Scientist: The target is a cupin domain-containing protein from Amycolatopsis: MSSPHPATTFPPRDAFVAGKDDAPAYWFYDTLWVILADVHQTGGSFSVLEQWMRAGVGPPLHVHNVDEWFFVFSGSMDMQVGARKLTATAGDSIWIPRGTDHGFTTTEETHVLNGYAPGGVEQIIAGIATPAERRELPPQDLELPDPDAFGRLLDNYWSSLSTNTWARTAPQR

The starting design is a 78-residue minibinder: MRRFRSPESAEEYEESVRKFRRALRLARTEEEANLIAEAAGRLSLKSMYSGKAEGMNEKFREFLRRNGMEYLERRLFG

Modelled complex:
Amino acid sequence: MSSPHPATTFPPRDAFVAGKDDAPAYWFYDTLWVILADVHQTGGSFSVLEQWMRAGVGPPLHVHNVDEWFFVFSGSMDMQVGARKLTATAGDSIWIPRGTDHGFTTTEETHVLNGYAPGGVEQIIAGIATPAERRELPPQDLELPDPDAFGRLLDNYWSSLSTNTWARTAPQR
Amino acid sequence: MRRFRSPESAEEYEESVRKFRRALRLARTEEEANLIAEAAGRLSLKSMYSGKAEGMNEKFREFLRRNGMEYLERRLFG
Repeated sequence: MSSPHPATTFPPRDAFVAGKDDAPAYWFYDTLWVILADVHQTGGSFSVLEQWMRAGVGPPLHVHNVDEWFFVFSGSMDMQVGARKLTATAGDSIWIPRGTDHGFTTTEETHVLNGYAPGGVEQIIAGIATPAERRELPPQDLELPDPDAFGRLLDNYWSSLSTNTWARTAPQR
Repeated sequence: MRRFRSPESAEEYEESVRKFRRALRLARTEEEANLIAEAAGRLSLKSMYSGKAEGMNEKFREFLRRNGMEYLERRLFG
């Protein structure tokens, strides 16, 4: 079993254009995830993902110690962000500071840009998700990840990220 | 997202996340808030993806005690 992340060190960063048709794509639950900029490419600072979600999907309320944002290209999400409840639709931008409980449910097929700062969440997902065979929503009979394996991976990997040390205290060269 | 394995687990999960939010509001220093956010993130994400919330409250209580935040434990659970 290989680790989904090779180390906490980051090579010098180069400018790049992500090939949206070539970027790594995964099926994770009822979502197609495409990684447009990962934590290694950005030197730890952030990650950018593109996601397509079926109607009726989304996480329950949860908290994490990384900042998160969304931009909605199409569709609709009923969201809770802290104490606020709102519906996000095309053209809306959502900012979720670390430590803010949040959750959502899509009310139709939804397409978003999604980012984390610092990056690294996408590496955890890449380590357990199914590489997408086609750039489309996952088959409905896709076997879900083993939750115990996911929990162990999260424990090992997230510790270095979740103290905000990924970007701020990672070794410098 | 996979649903929780039981109504009781879902209820404990939601209660725990509300306590994380309250702990973050009541933290006395930025250092305490950062520690709480890290613990809350680890607990909530692990539970959310496993569908198991049993023990979340007790793990958070232990975290608070071990990190000198007994005042929060008493306020939240007590």

How does it sit?

Colleague: All the structures and outcomes here are computed, with nothing measured experimentally. On the binder's first helix, Y13 and V17 rest against target L61, and R21 forms a salt bridge with target D101. On the second, L45, M48 and Y49 cover a largely hydrophobic surface that includes target P60, H62, F150 and L154, while R42 and K46 pair with target D155.

Scientist: What does Y49L do, on the second helix?

Colleague: Predicted affinity is about the same, so the parent stays. Tyrosine touches target F28, Y29 and F150, whereas the smaller leucine keeps only F150. The ring's extra reach seems dispensable here.

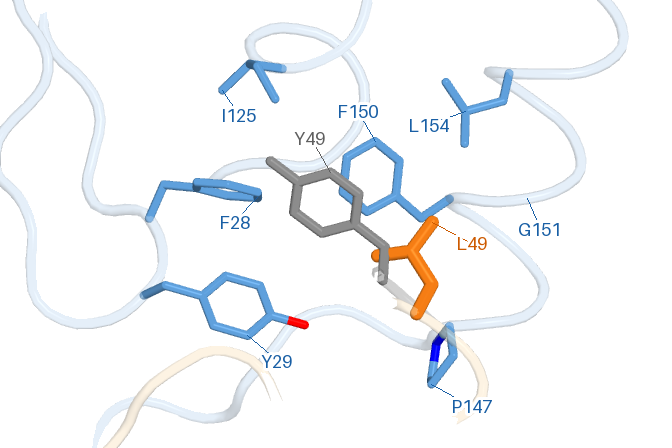
Y49L near target F28, Y29 and F150, with the old side chain gray, the new one orange and target residues blue. Throughout, dashed lines are the polar contacts of just the one model drawn; the description keeps to bonds found in a majority of the models.

Scientist: And E38R+M48R?

Colleague: Predicted affinity falls. In the parent, E38 meets target S162 and M48 lies against target P59, P60 and H62. The variant cannot be placed reliably. A charge beside those prolines may be costly, but either swap could be responsible.

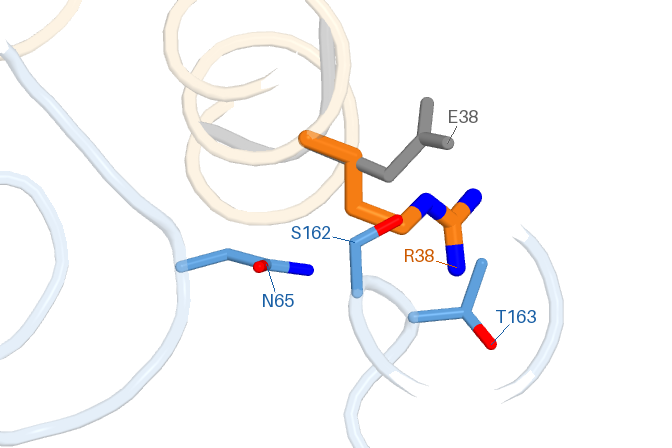
E38R, overlaid on the parent's pose, near target N65 and S162.

Scientist: How about S44W+Y49F?

Colleague: The pair is predicted to destabilize the complex, and no dependable pose emerges. Binder S44 sits against target H62 and hydrogen-bonds to the V63 backbone, where tryptophan may be too bulky. Position 49 also loses its hydroxyl, so the cause is uncertain.

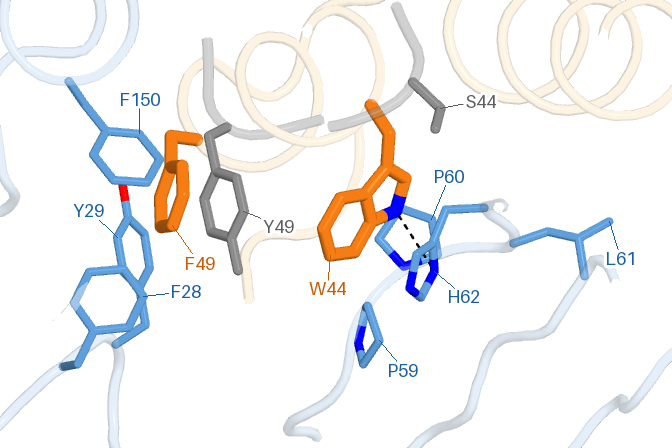
S44W+Y49F with target Y29, H62 and F150.

Scientist: What happens with A40P+M48K?

Colleague: Predicted affinity is lower, with no trustworthy placement. Binder A40 only grazes target V63, but proline could disrupt the second helix. Lysine, like arginine earlier, also puts a charge where M48 meets the target's prolines.

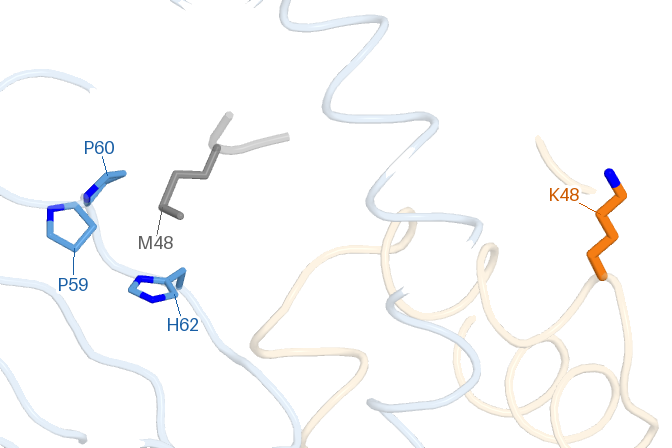
M48K, overlaid on the parent's pose, beside target P59, P60 and H62.

Scientist: What about reversing a charge with K46E?

Colleague: Predicted affinity hardly moves, and the swap is not kept. Lysine's salt bridge to target D155 and contact with G151 give way to glancing contacts with F150 and L154. That bridge apparently contributes little in this parent.

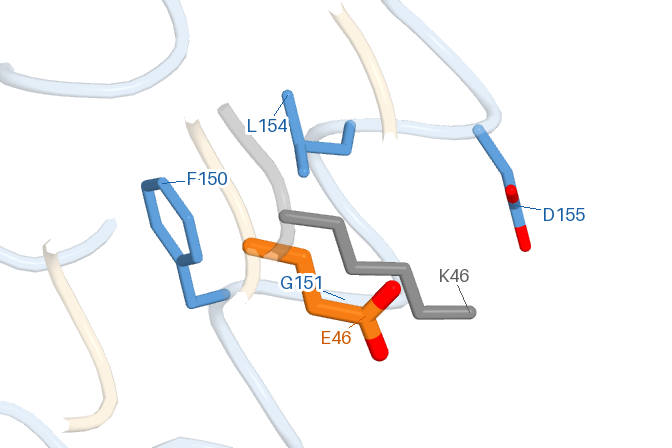
K46E near target G151, L154 and D155.

Scientist: And L45F+M48F?

Colleague: Predicted affinity rises, and this becomes the parent. F45 keeps leucine's contacts with target H62, L154 and W158 and adds H64. F48 holds target P59 and P60 but releases H62, and binder S44 loses its hydrogen bond. Aromatic side chains plausibly suit this ring-rich surface, though neither swap can be credited alone.

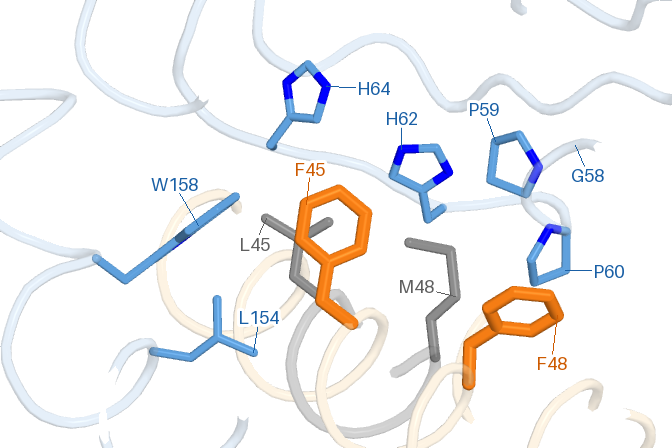
L45F+M48F among target P60, H62, H64 and W158.

Scientist: On the first helix, what does R21A do?

Colleague: Predicted affinity is much higher, so it joins both phenylalanines in the parent. Alanine gives up the salt bridge but still touches target D101, and now V63. The binder shifts, bringing its E14 and R18 against target L61 and its L24 against target N65, while K46 and F48 lose some packing. A short side chain may let this helix settle closer to the target's loops.

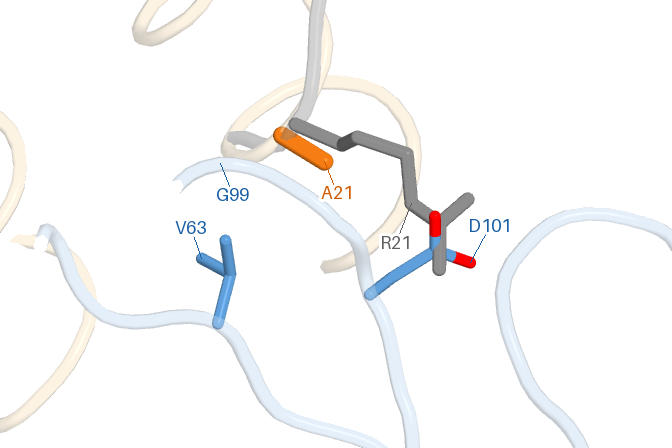
R21A near target V63 and D101, with the old binder overlaid on the new pose.

Scientist: How does K46H fare?

Colleague: Predicted affinity falls sharply. Lysine's bridge to target D155 disappears, and in a shifted pose histidine hydrogen-bonds to target Y29 and touches L144 and P147. Binder E38 ends up near the like-charged D155, and the R18 and A21 contacts with target L61 and V63 are lost. Since the earlier parent tolerates K46E, the rearrangement is a likelier cause than the missing bridge alone.

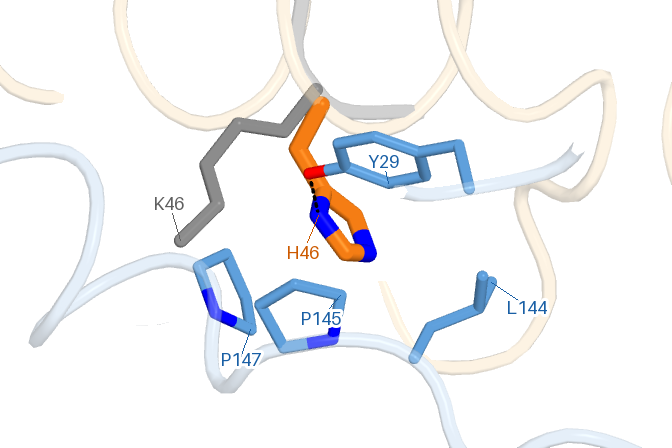
K46H near target Y29, L144 and P147, with the old binder overlaid on the new pose.

Scientist: What about F20R+E38D?

Colleague: Together they are predicted to destabilize the complex greatly. Position 20 only brushes target V63 either way. The shorter D38 still touches target W158, but lacks glutamate's backbone hydrogen bond with it and the hydrogen bond to S159. The pose moves, and binder F45 leaves target H62. Arginine might also disturb the binder's own packing, so the blame can't be assigned.

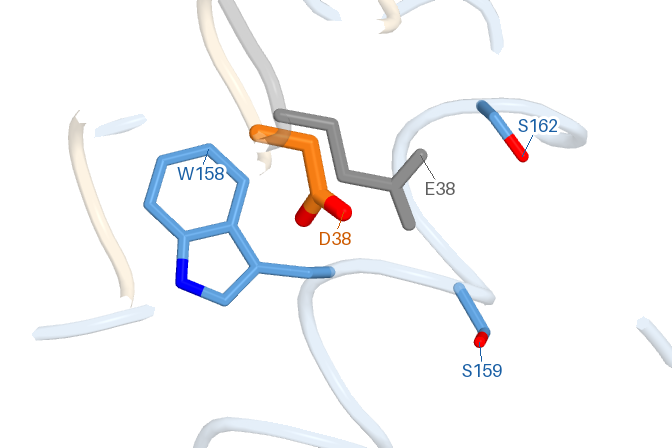
E38D beside target W158, S159 and S162.

Scientist: And E38R by itself?

Colleague: Predicted affinity is essentially unchanged, and the parent stays. Arginine keeps contact with target W158 and trades the hydrogen bonds for a salt bridge to D155. Binder F45 leaves target H62 but gains P147, F150 and G151, so gains may offset losses. This hints that M48R is the trouble in E38R+M48R, although the parents differ.

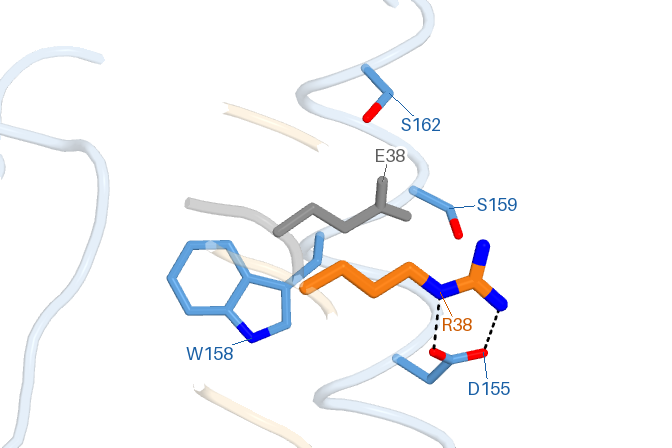
E38R with target D155, W158 and S159.

Scientist: What does N34R do, early in the second helix?

Colleague: Predicted affinity is far lower. Asparagine hydrogen-bonds to target N65, while arginine lies against S162 instead. The binder shifts, and its R18 loses target L61. A compact polar side chain seems to fit better here.

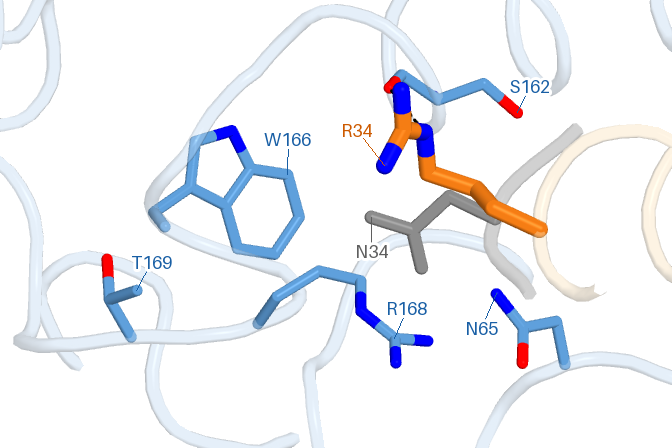
N34R near target N65, S162 and W166.

Scientist: How about E14N+V17A?

Colleague: There is a large fall in predicted affinity. In the parent, both residues touch target L61, and V17 also meets H62. Shortening them probably strips packing from the first helix, but there is no reliable pose to confirm that or separate the swaps.

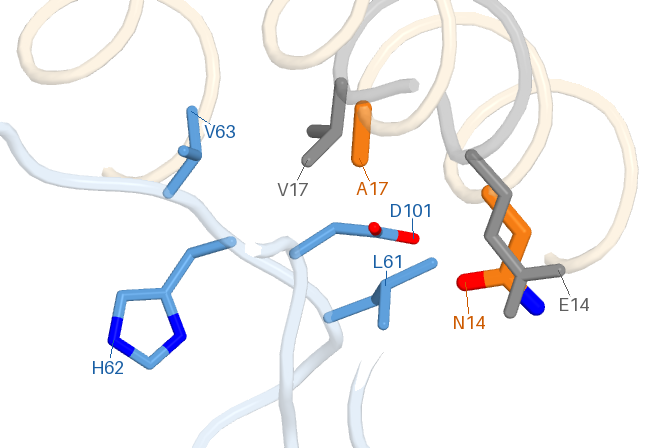
E14N+V17A beside target L61 and H62.

Scientist: And A33E?

Colleague: It is predicted to destabilize the complex. Alanine just skims target N65, and glutamate finds no lasting partner. Elsewhere, binder L24 moves from target N65 to V63, R25 loses its hydrogen bond to the target's G99 backbone, and F45 leaves target H62. The cost appears to be indirect.

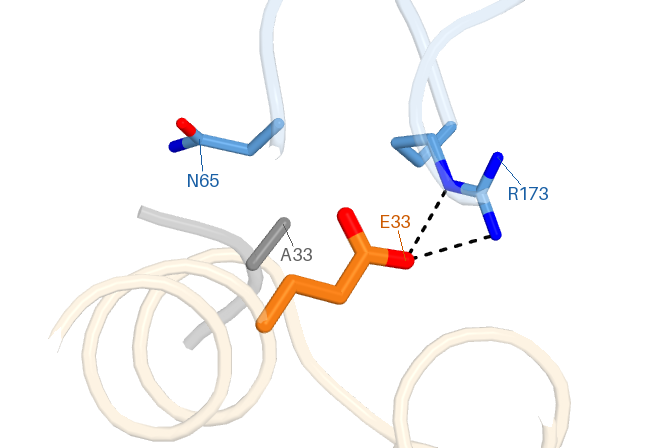
A33E near target N65 and R173.

Scientist: What comes of R18E?

Colleague: Predicted affinity falls steeply. Arginine lies against target L61, whereas glutamate makes no consistent contact. Binder A21 and L24 also lose target V63 and N65, respectively. Repulsion from nearby target D101 is one possible reason.

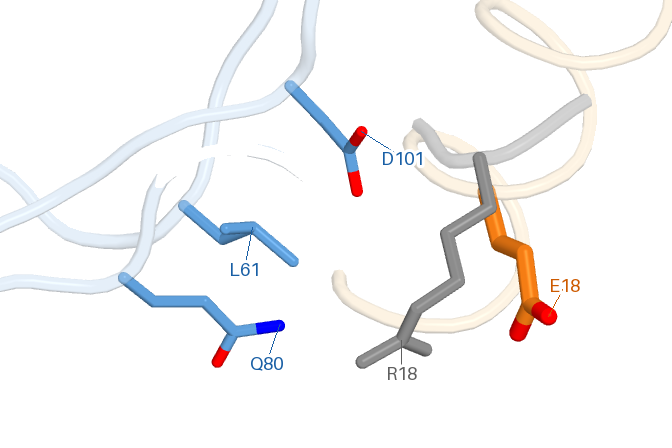
R18E with target L61, Q80 and D101.

Scientist: And V17L+A37F?

Colleague: Predicted affinity is much lower, and the binder's position becomes uncertain. The parent's V17 fits against target L61 and H62, and its A37 against target N65. Either larger side chain could crowd that loop.

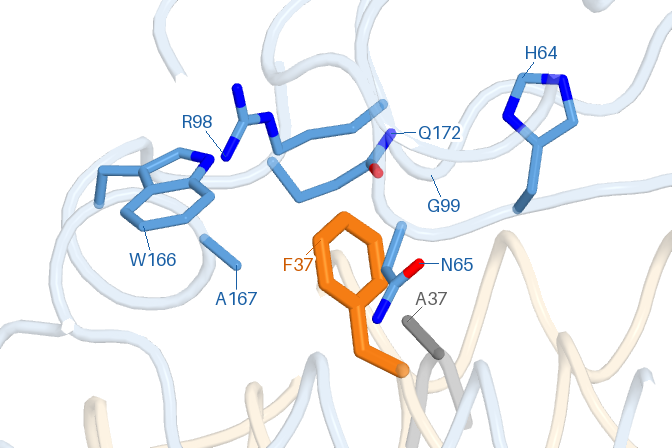
A37F near target H64, N65 and W166.

Scientist: What about N34R+E38R?

Colleague: Predicted affinity falls relative to the parent. R34 again exchanges the bond to target N65 for contact with S162. R38 bridges to target D155 while retaining W158 packing and an S159 hydrogen bond, and in the shifted pose binder K46 pairs with target D148. The fall is smaller than with N34R alone, so E38R may partly compensate.

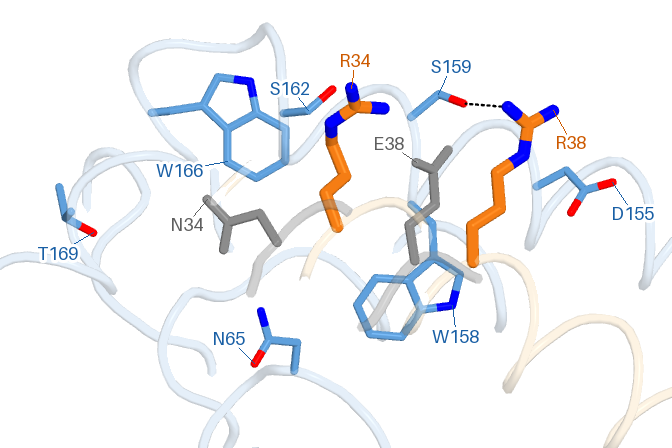
N34R+E38R among target N65, D155, W158 and S162.

Scientist: Which design comes out best overall?

Colleague: R21A+L45F+M48F, with a confidently modelled interface and much higher predicted affinity than the start: MRRFRSPESAEEYEESVRKFARALRLARTEEEANLIAEAAGRLSFKSFYSGKAEGMNEKFREFLRRNGMEYLERRLFG

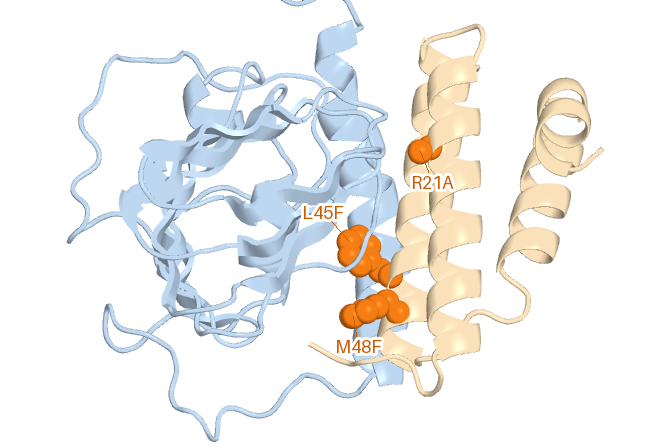
The final complex, with the target pale blue, the binder pale orange and the R21A+L45F+M48F side chains as orange spheres.

Scientist: So what does this target want from a binder?

Colleague: The predictions favor close packing along the target loop from P60 to N65. On the binder's first helix, that means Y13, E14, V17 and R18 around target L61, and a small residue at 21, even at the price of a salt bridge. On the second, they favor phenylalanines at 45 and 48 together, covering target P60, H62 and L154, and a short hydrogen-bonding side chain at 34 for target N65.

Binder positions 38, 46 and 49 each tolerate a swap in at least one parent, though histidine at 46 is strongly disfavored. The predictions also argue against glutamate at 18 or 33 and arginine at 34. Less certainly, because the evidence comes from paired swaps, they discourage positive charge at 20 or 48, bulk at 37 or 44, proline at 40, shortening E14 or E38, and resizing V17.